Side-chain substitutions in a minibinder designed against a RusA family endodeoxyribonuclease

The starting design was a 76-residue minibinder that laid two helices against a helical face of its target, a bacterial RusA family crossover junction endodeoxyribonuclease.

Target sequence: MKITLPWVDPSLNPNRTKGMHWASTSSKRAKRKADARMLTLQAMRQQGYTTPPGALALDVTFVQPDKRRRDRDNLLASLKHDLDGISQALGVDDQHFEPVTIRREYGGKPGAVIVVIS

Starting binder sequence: SELEERERALEAELENTLEVLGKLIEIYIEMLRAGPEHVSPEELEYYADKIEAAETKAVEIRRDLAEVRRRRREEQ

Predicted complex (target, then binder):
């Protein structure tokens, strides 16, 4: 099953009034997780995918929108939130993801994070 | 029988709940793709909450349906 996630540097941080959850730094993380969950649920329903038993291999590709230098730690931190959302949709915990392969490439705007689950 | 009617009602409720869930997921994804210039984080959160509620309802219906089906097997 293939999931295409939006690029990791979200333009989804609008200025918000006091009391809104998804404007803060922790809200950005929670939103990233929710987005990944919803995209996984969509893919599962469209493809008729049922989570198989046992370990699930993940192939993750960061499709960079440009050649600008990027902090690896920020990319890996974003991946954590993606995997949390994906695991929620699949009904497993992240210990079930083995192996996890990560690569970078340049693909032009708008960029993406592609996750293939097998 | 009453169990037969109950089972059919639960099946219909489940089908409707899953249809609503599918529509809510598609709305969320459309809003996500439109981007922050067109969609506020509050709107996304609202639909995320609705999706979670629909998922919870589906789990509850499936549990009830499994129990009714078990009882029907015992009647035979």
């Amino acid at each position: 099953m293939k999931i295409t996630l939006p690029w990791v540097d979200p333009s989804l941080n609008p200025n918000r009034t006091k009391g809104m959850h998804w404007a803060s730094t922790s809200s950005k993380r929670a939103k990233r997780k929710a987005d990944a969950r919803m995209l996984t649920l969509q893919a599962m329903r469209q493809q008729g995918y049922t989570t198989p038993p046992g370990a699930l291999a993940l192939d993750v590709t960061f499709v960079q929108p440009d050649k600008r230098r990027r902090d690896r730690d920020n990319l890996l931190a974003s991946l954590k939130h993606d995997l949390d959302g994906i695991s929620q949709a699949l009904g497993v915990d992240d210990q079930h993801f083995e192996p996890v392969t990560i690569r970078r490439e340049y693909g032009g705007k708008p960029g993406a994070v592609i996750v293939v689950i097998s | 029988s009453e169990l037969e009617e109950r089972e059919r009602a639960l099946e219909a409720e489940l089908e409707n709940t899953l249809e609503v869930l599918g529509k809510l997921i598609e709305i969320y994804i459309e809003m996500l793709r439109a981007g922050p210039e067109h969609v506020s984080p509050e709107e996304l959160e609202y639909y995320a909450d609705k999706i979670e509620a629909a998922e919870t309802k589906a789990v509850e219906i499936r549990r009830d349906l499994a129990e009714v089906r078990r009882r029907r097997r015992e009647e035979q």

On the binder's first helix, Ile25, Tyr28, Ile29 and Leu32 covered a nonpolar patch formed by target Met38, Leu39 and Leu41. Hydrogen bonds bordered this patch, joining binder Tyr28 to target Asp35, binder Glu26 to target Gln42 and, through the backbone, binder Leu18 to target Arg45. On the second helix, Ile51 rested against target Met38, Glu55 formed a salt bridge with target Arg37, and Leu44 and Glu45 lay against target Trp22.

All structures and outcomes described here were computed, and none was measured. Each mutant was made from, and compared with, the best design so far, termed the parent.

1. Binding was evaluated for I25V+E45L, which was predicted to hurt it severely. In the parent, binder Ile25 sat against target Leu41 and Gln42, and binder Glu45 against target Trp22. The mutant could not be placed reliably on the target. Valine may have been too short to fill the space at position 25, but its effect could not be separated from that of the new leucine. The parent was retained.

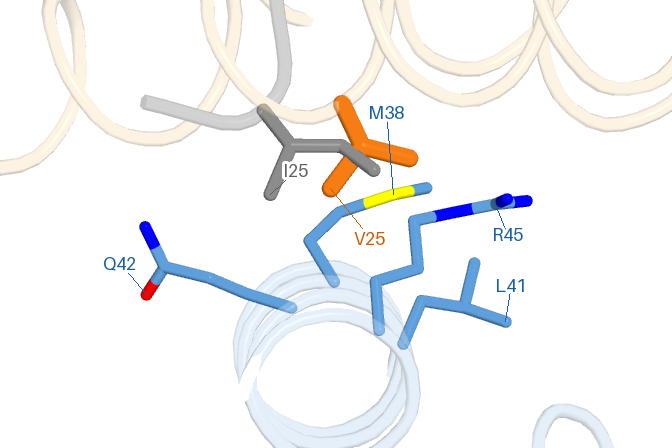
I25V beside target Met38, Leu41, Gln42 and Arg45, with the old side chain in gray, the new one in orange and target residues in blue. Each close-up shows one of several predicted models, with close polar atoms joined by dashes; a bond that most other predictions lack is treated as absent in the text.

2. For P41D+E55Q, the predicted consequence was much worse binding. Binder Pro41 had only grazed target Trp22, whereas binder Glu55 had paired with target Arg37. Glutamine has a similar shape to glutamate but no charge, so loss of the salt bridge was a possible cause. No dependable model of the complex emerged to support this, and neither substitution was kept.

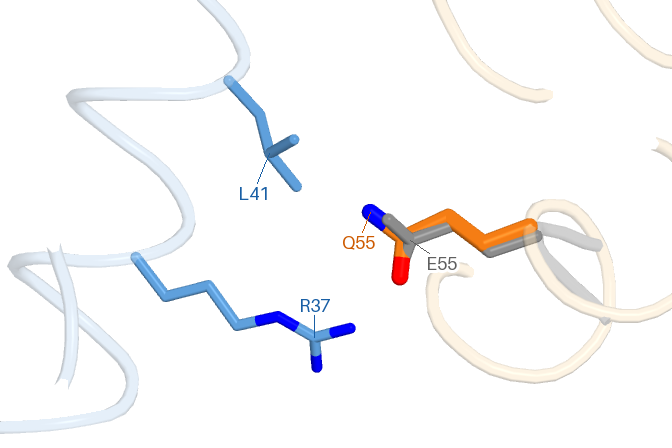
E55Q, with the mutant laid onto the parent's pose, near target Arg37 and Leu41.

3. For the binder carrying P41D+I51V, the modelled association with the target was favored over that of the parent. Binder Asp41 now lay against target Lys31, a suitable neighbor for an acidic group, and the smaller Val51 still reached target Met38. Either could have supplied the gain. That Asp41 was acceptable here pointed toward E55Q as the liability in the preceding mutant. This design became the parent.

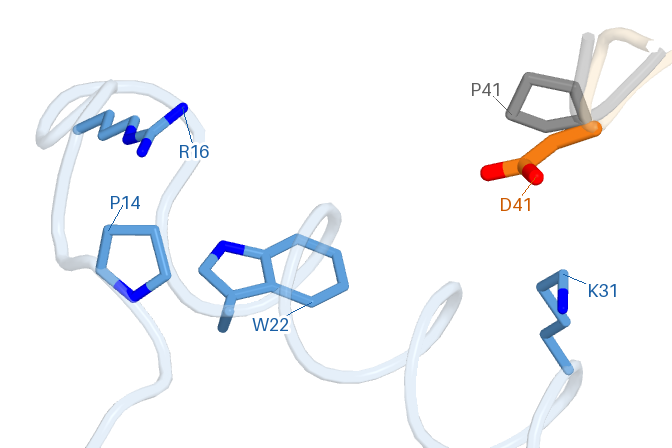
P41D among target Pro14, Arg16, Trp22 and Lys31.

4. D41E+E55M could be regarded as a neutral change for predicted binding. Binder Glu41 preserved both the negative charge and the contact with target Lys31. Binder Met55 gave up the salt bridge to target Arg37 and settled against target Leu41, while binder Glu52 took over the arginine. This handover, together with the new nonpolar contact, may explain why removing the charge at position 55 was tolerated here. The parent was unchanged.

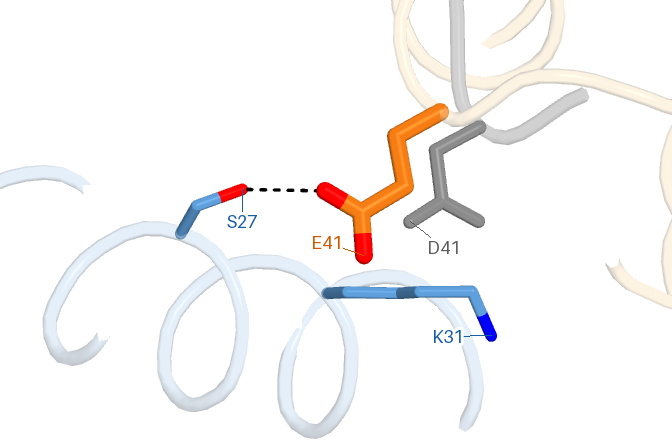
D41E with target Ser27 and Lys31.

5. With L18M+E52D, interaction with the target was predicted to be favored. Binder Glu52 had scarcely reached target Arg37 in the parent, but Asp52 formed a salt bridge with it, perhaps because the shorter side chain held its carboxylate in a better position. Binder Met18 only brushed target Arg45, without the earlier backbone hydrogen bond, and binder Tyr28 gained contact with target Trp22. The salt bridge was a plausible source of the gain, although it was not tested alone. Both substitutions were carried forward.

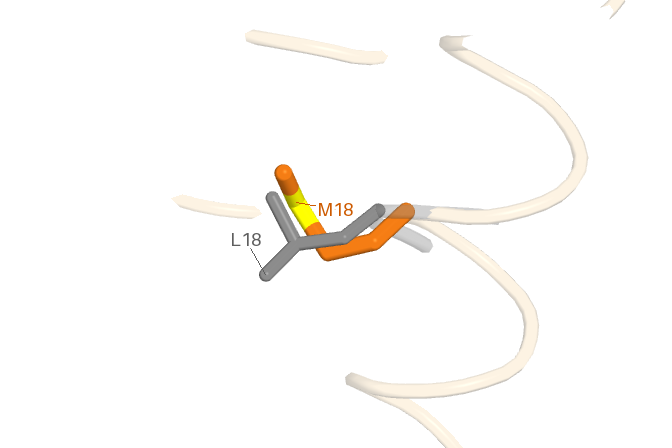
L18M, with no target residue close enough to be drawn.

6. With V51I+D52E, computed binding came out weaker than for the parent. Both substitutions restored starting residues. Binder Ile51 met target Met38 as valine had, while Glu52 lost the salt bridge to target Arg37. Binder Tyr28, Leu44 and Glu45 also parted from target Trp22, suggesting that the larger side chains had shifted how the helices sat. The parent kept Val51 and Asp52.

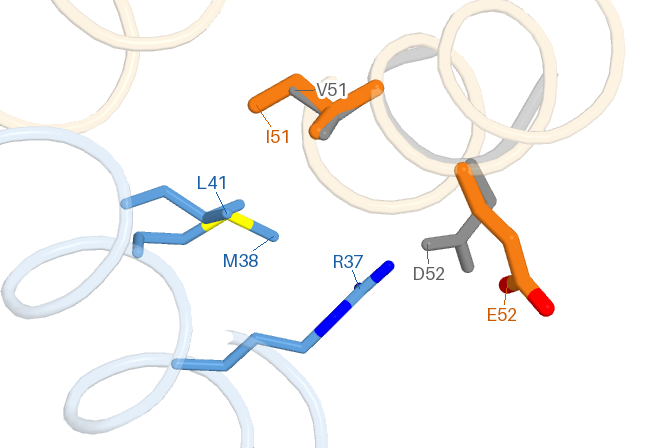
V51I+D52E beside target Arg37, Met38 and Leu41.

7. Evaluation of I29L+E45Q indicated that it hurt predicted binding. Binder Leu29 touched target Met38, Leu39 and Gln42, as isoleucine had, but nearby binder Glu26 lost its hydrogen bond and packing with Gln42. Binder Gln45 and Tyr28 no longer held against target Trp22. Moving the side-chain branch outward at position 29 may have disturbed the fit around target Gln42, though a contribution from E45Q could not be excluded. The mutant was set aside.

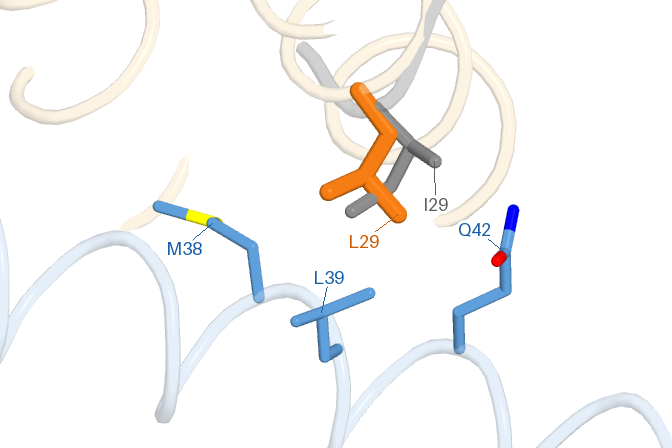
I29L with target Met38, Leu39 and Gln42.

8. The consequence of Y28M+D41V was a large decline in modelled binding. Binder Tyr28 had lain against target Trp22, Asp35 and Met38 and hydrogen-bonded to Asp35. The mutant adopted a different pose, with Met28 skimming target Leu39 and Gln42, and position 41 moving from target Trp22 and Lys31 to target Arg45. Methionine offers neither a ring nor a hydroxyl, so the binder may have lost an anchor that set its orientation. The parent stood.

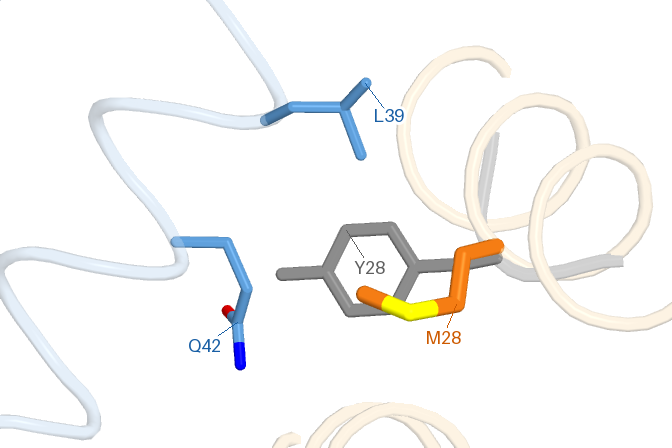
Y28M, with the parent laid onto the new pose, near target Leu39 and Gln42.

9. For the binder carrying Y28E+L44F, predicted association was strongly disfavored relative to the parent. No credible placement was found, so new contacts could not be assigned. In the parent's arrangement, binder Glu28 would have brought a negative charge next to target Asp35, and Phe44 would have added bulk where leucine met target Trp22. The result again suggested a need for Tyr28, and neither substitution was adopted.

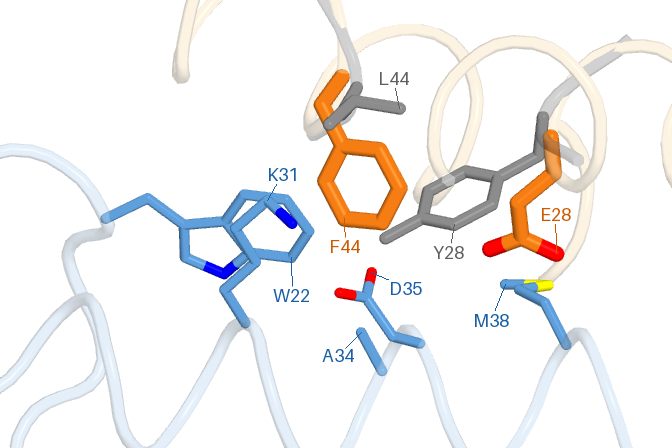
Y28E+L44F, laid onto the parent's pose, with target Trp22, Lys31, Ala34, Asp35 and Met38.

10. L32K+A48W amounted to a major downgrade in expected binding. Binder Lys32 added a salt bridge to the contact leucine had made with target Asp35, and binder Asp41 gained one with target Lys31. Binder Trp48 lay on target Ala34 and Met38, whereas alanine had touched target Trp22, which binder Tyr28 also left. The added contacts did not explain the decline. Partly burying a lysine or accommodating a tryptophan may have cost more than they returned. The parent was kept.

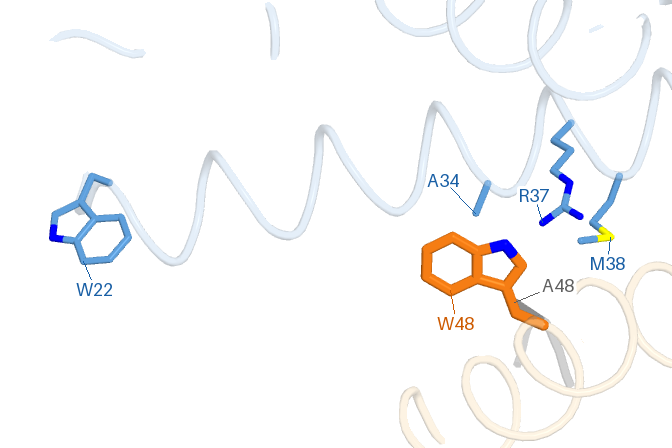
A48W among target Trp22, Ala34, Arg37 and Met38.

11. In the L32Y+E45G mutant, interaction with the target was computed to be disfavored. Binder Tyr32 kept the contact with target Asp35 and reached target Leu39. Binder Gly45 lost contact with target Trp22, as did Tyr28 and Leu44. Glycine tends to destabilize helices, and a tyrosine hydroxyl may be poorly suited to the edge of a nonpolar patch, so either substitution could have been responsible. Neither was carried forward.

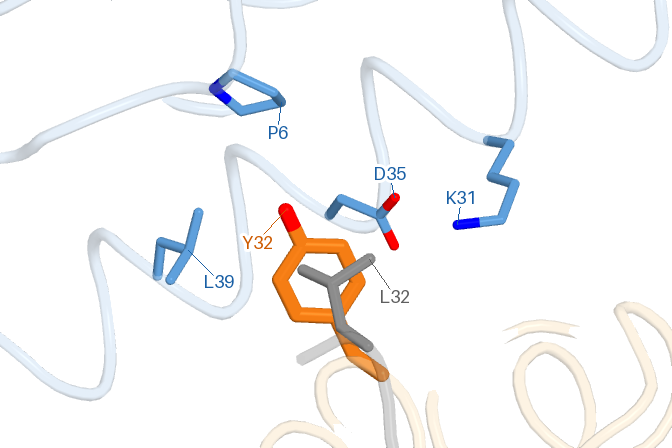
L32Y with target Pro6, Lys31, Asp35 and Leu39.

12. With D41V+E45N, predicted binding came out about equal to that of the parent. Neither new residue kept a persistent contact, whereas binder Asp41 had touched target Trp22 and Lys31, and binder Glu45 had touched Trp22. Binder Tyr28 and Leu44 also left the tryptophan. These contacts therefore appeared dispensable, and the tolerance of D41V implicated Y28M in mutant 8. The parent remained in place.

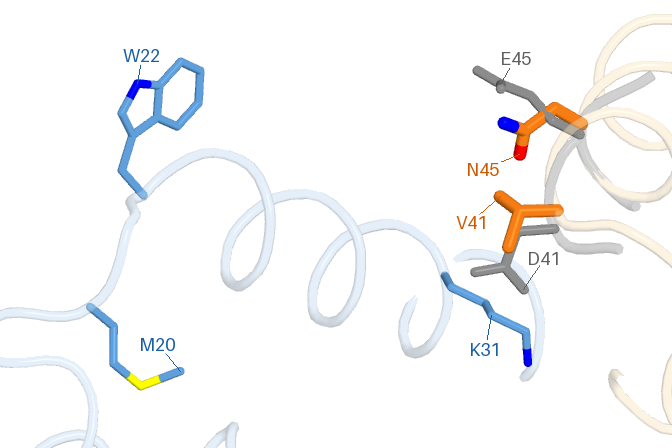
D41V+E45N near target Met20, Trp22 and Lys31.

13. Binding was evaluated for L32F+D52E, which was predicted neither to help nor to hurt it. Binder Phe32 extended the contact at target Asp35 to Pro6 and Leu39. Binder Glu52 again lost the salt bridge to target Arg37, and binder Tyr28, Leu44 and Glu45 separated from target Trp22. Broader packing by the ring may have offset these losses, or D52E may have cost little and V51I more in mutant 6. The parent was not replaced.

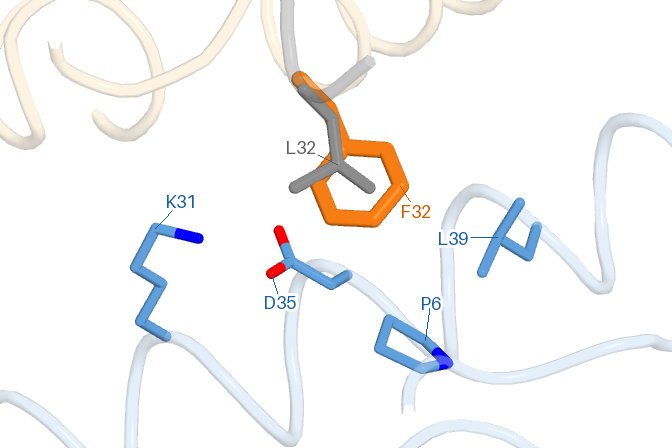
L32F beside target Pro6, Lys31, Asp35 and Leu39.

14. For I29V+L44M, the modelled consequence was improved binding. Binder Val29 maintained the contacts with target Met38, Leu39 and Gln42, and binder Leu32 regained target Leu39. Binder Met44 lay against target Lys31, whereas leucine had met Trp22. Valine, branched like isoleucine but smaller, may have let the first helix settle closer, while flexible methionine could have suited the lysine's hydrocarbon stem. Their contributions were not separated, and both passed into the new parent.

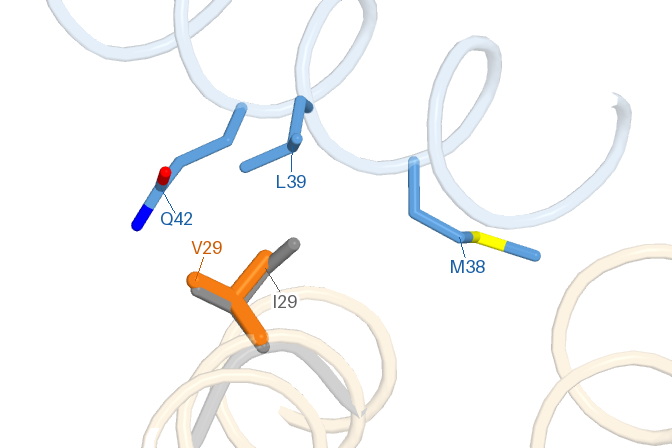
I29V with target Met38, Leu39 and Gln42.

15. For the binder carrying L32K+M44W, computed association was heavily disfavored relative to the parent. Binder Lys32 again formed a salt bridge with target Asp35 but lacked leucine's contact with target Leu39. Binder Trp44 stayed on target Lys31, which gained a salt bridge to binder Asp41, while binder Glu26 lost its hold on target Gln42. Both Lys32 mutants thus fared poorly, suggesting that charge pairing could not replace nonpolar packing there, although each also introduced a tryptophan. The parent was retained.

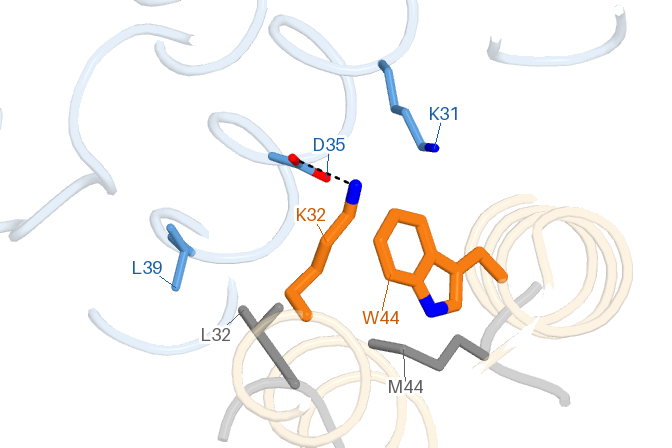
L32K+M44W beside target Lys31, Asp35 and Leu39.

16. V51R+E55V represented a steep downgrade in predicted binding. Binder Val51 had rested on target Met38, and Glu55 had paired with target Arg37. The mutant moved to another pose, in which Arg51 met target Thr4 and Val55 made only glancing contact with target Lys2, Thr4 and Ile114. Placing a long cation on the nonpolar patch while removing a partner for Arg37 probably made the original site unattractive. Neither substitution was kept.

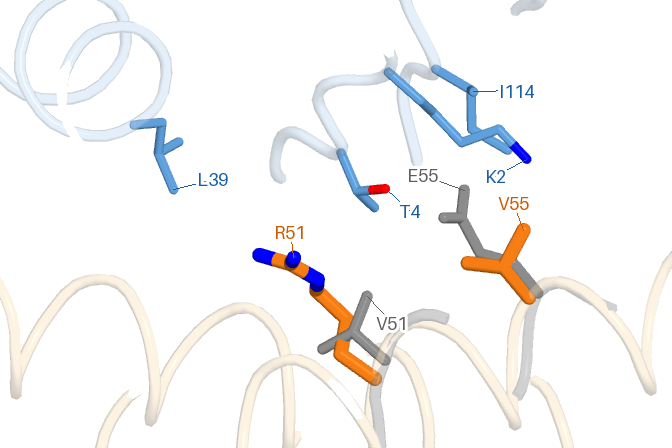
V51R+E55V, with the parent laid onto the new pose, near target Lys2, Thr4, Leu39 and Ile114.

The best design overall was mutant 14, which differed from the start by L18M+I29V+P41D+L44M+I51V+E52D. It was predicted to bind far better than the starting design, and its interface was modelled with confidence.

Final binder sequence: SELEERERALEAELENTMEVLGKLIEIYVEMLRAGPEHVSDEEMEYYADKVDAAETKAVEIRRDLAEVRRRRREEQ

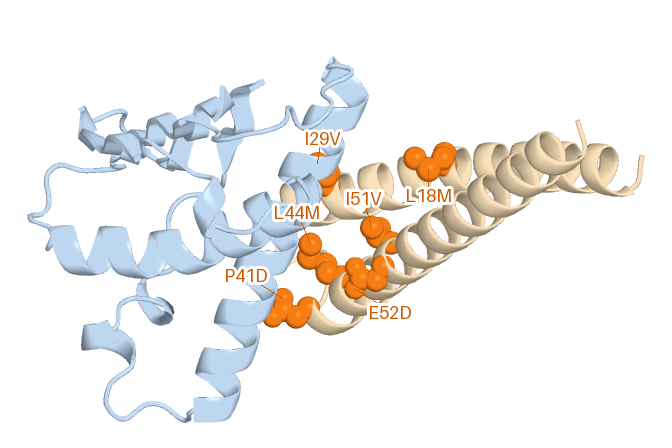
The final complex, with the target in pale blue, the binder in pale orange and the side chains that differ from the start as orange spheres.

Taken together, the predictions favored compact nonpolar side chains over target Met38, Leu39 and Leu41, supplied by binder Ile25, Val29, Leu32 and Val51, with phenylalanine apparently tolerated at position 32. Binder Tyr28 seemed central, combining packing on target Met38 with a hydrogen bond to target Asp35. Around this core, the favored design paired binder Asp52 and Glu55 with target Arg37, and formed hydrogen bonds from binder Glu26 to target Gln42 and, through the backbone, from binder Met18 to target Arg45. Binder Asp41 and Met44 met target Lys31, although position 41 accepted other residues, and contact with target Trp22 appeared optional.

The predictions disfavored designs that replaced binder Tyr28, put a positive charge at binder position 32 or 51, or added a large aromatic residue at 44 or 48. Designs with valine at 25 or leucine at 29 also fared worse. Because substitutions were always paired, these preferences remained inferences, but the models favored a well-fitted nonpolar core, with an acidic partner for target Arg37, over extra salt bridges gained at the core's expense.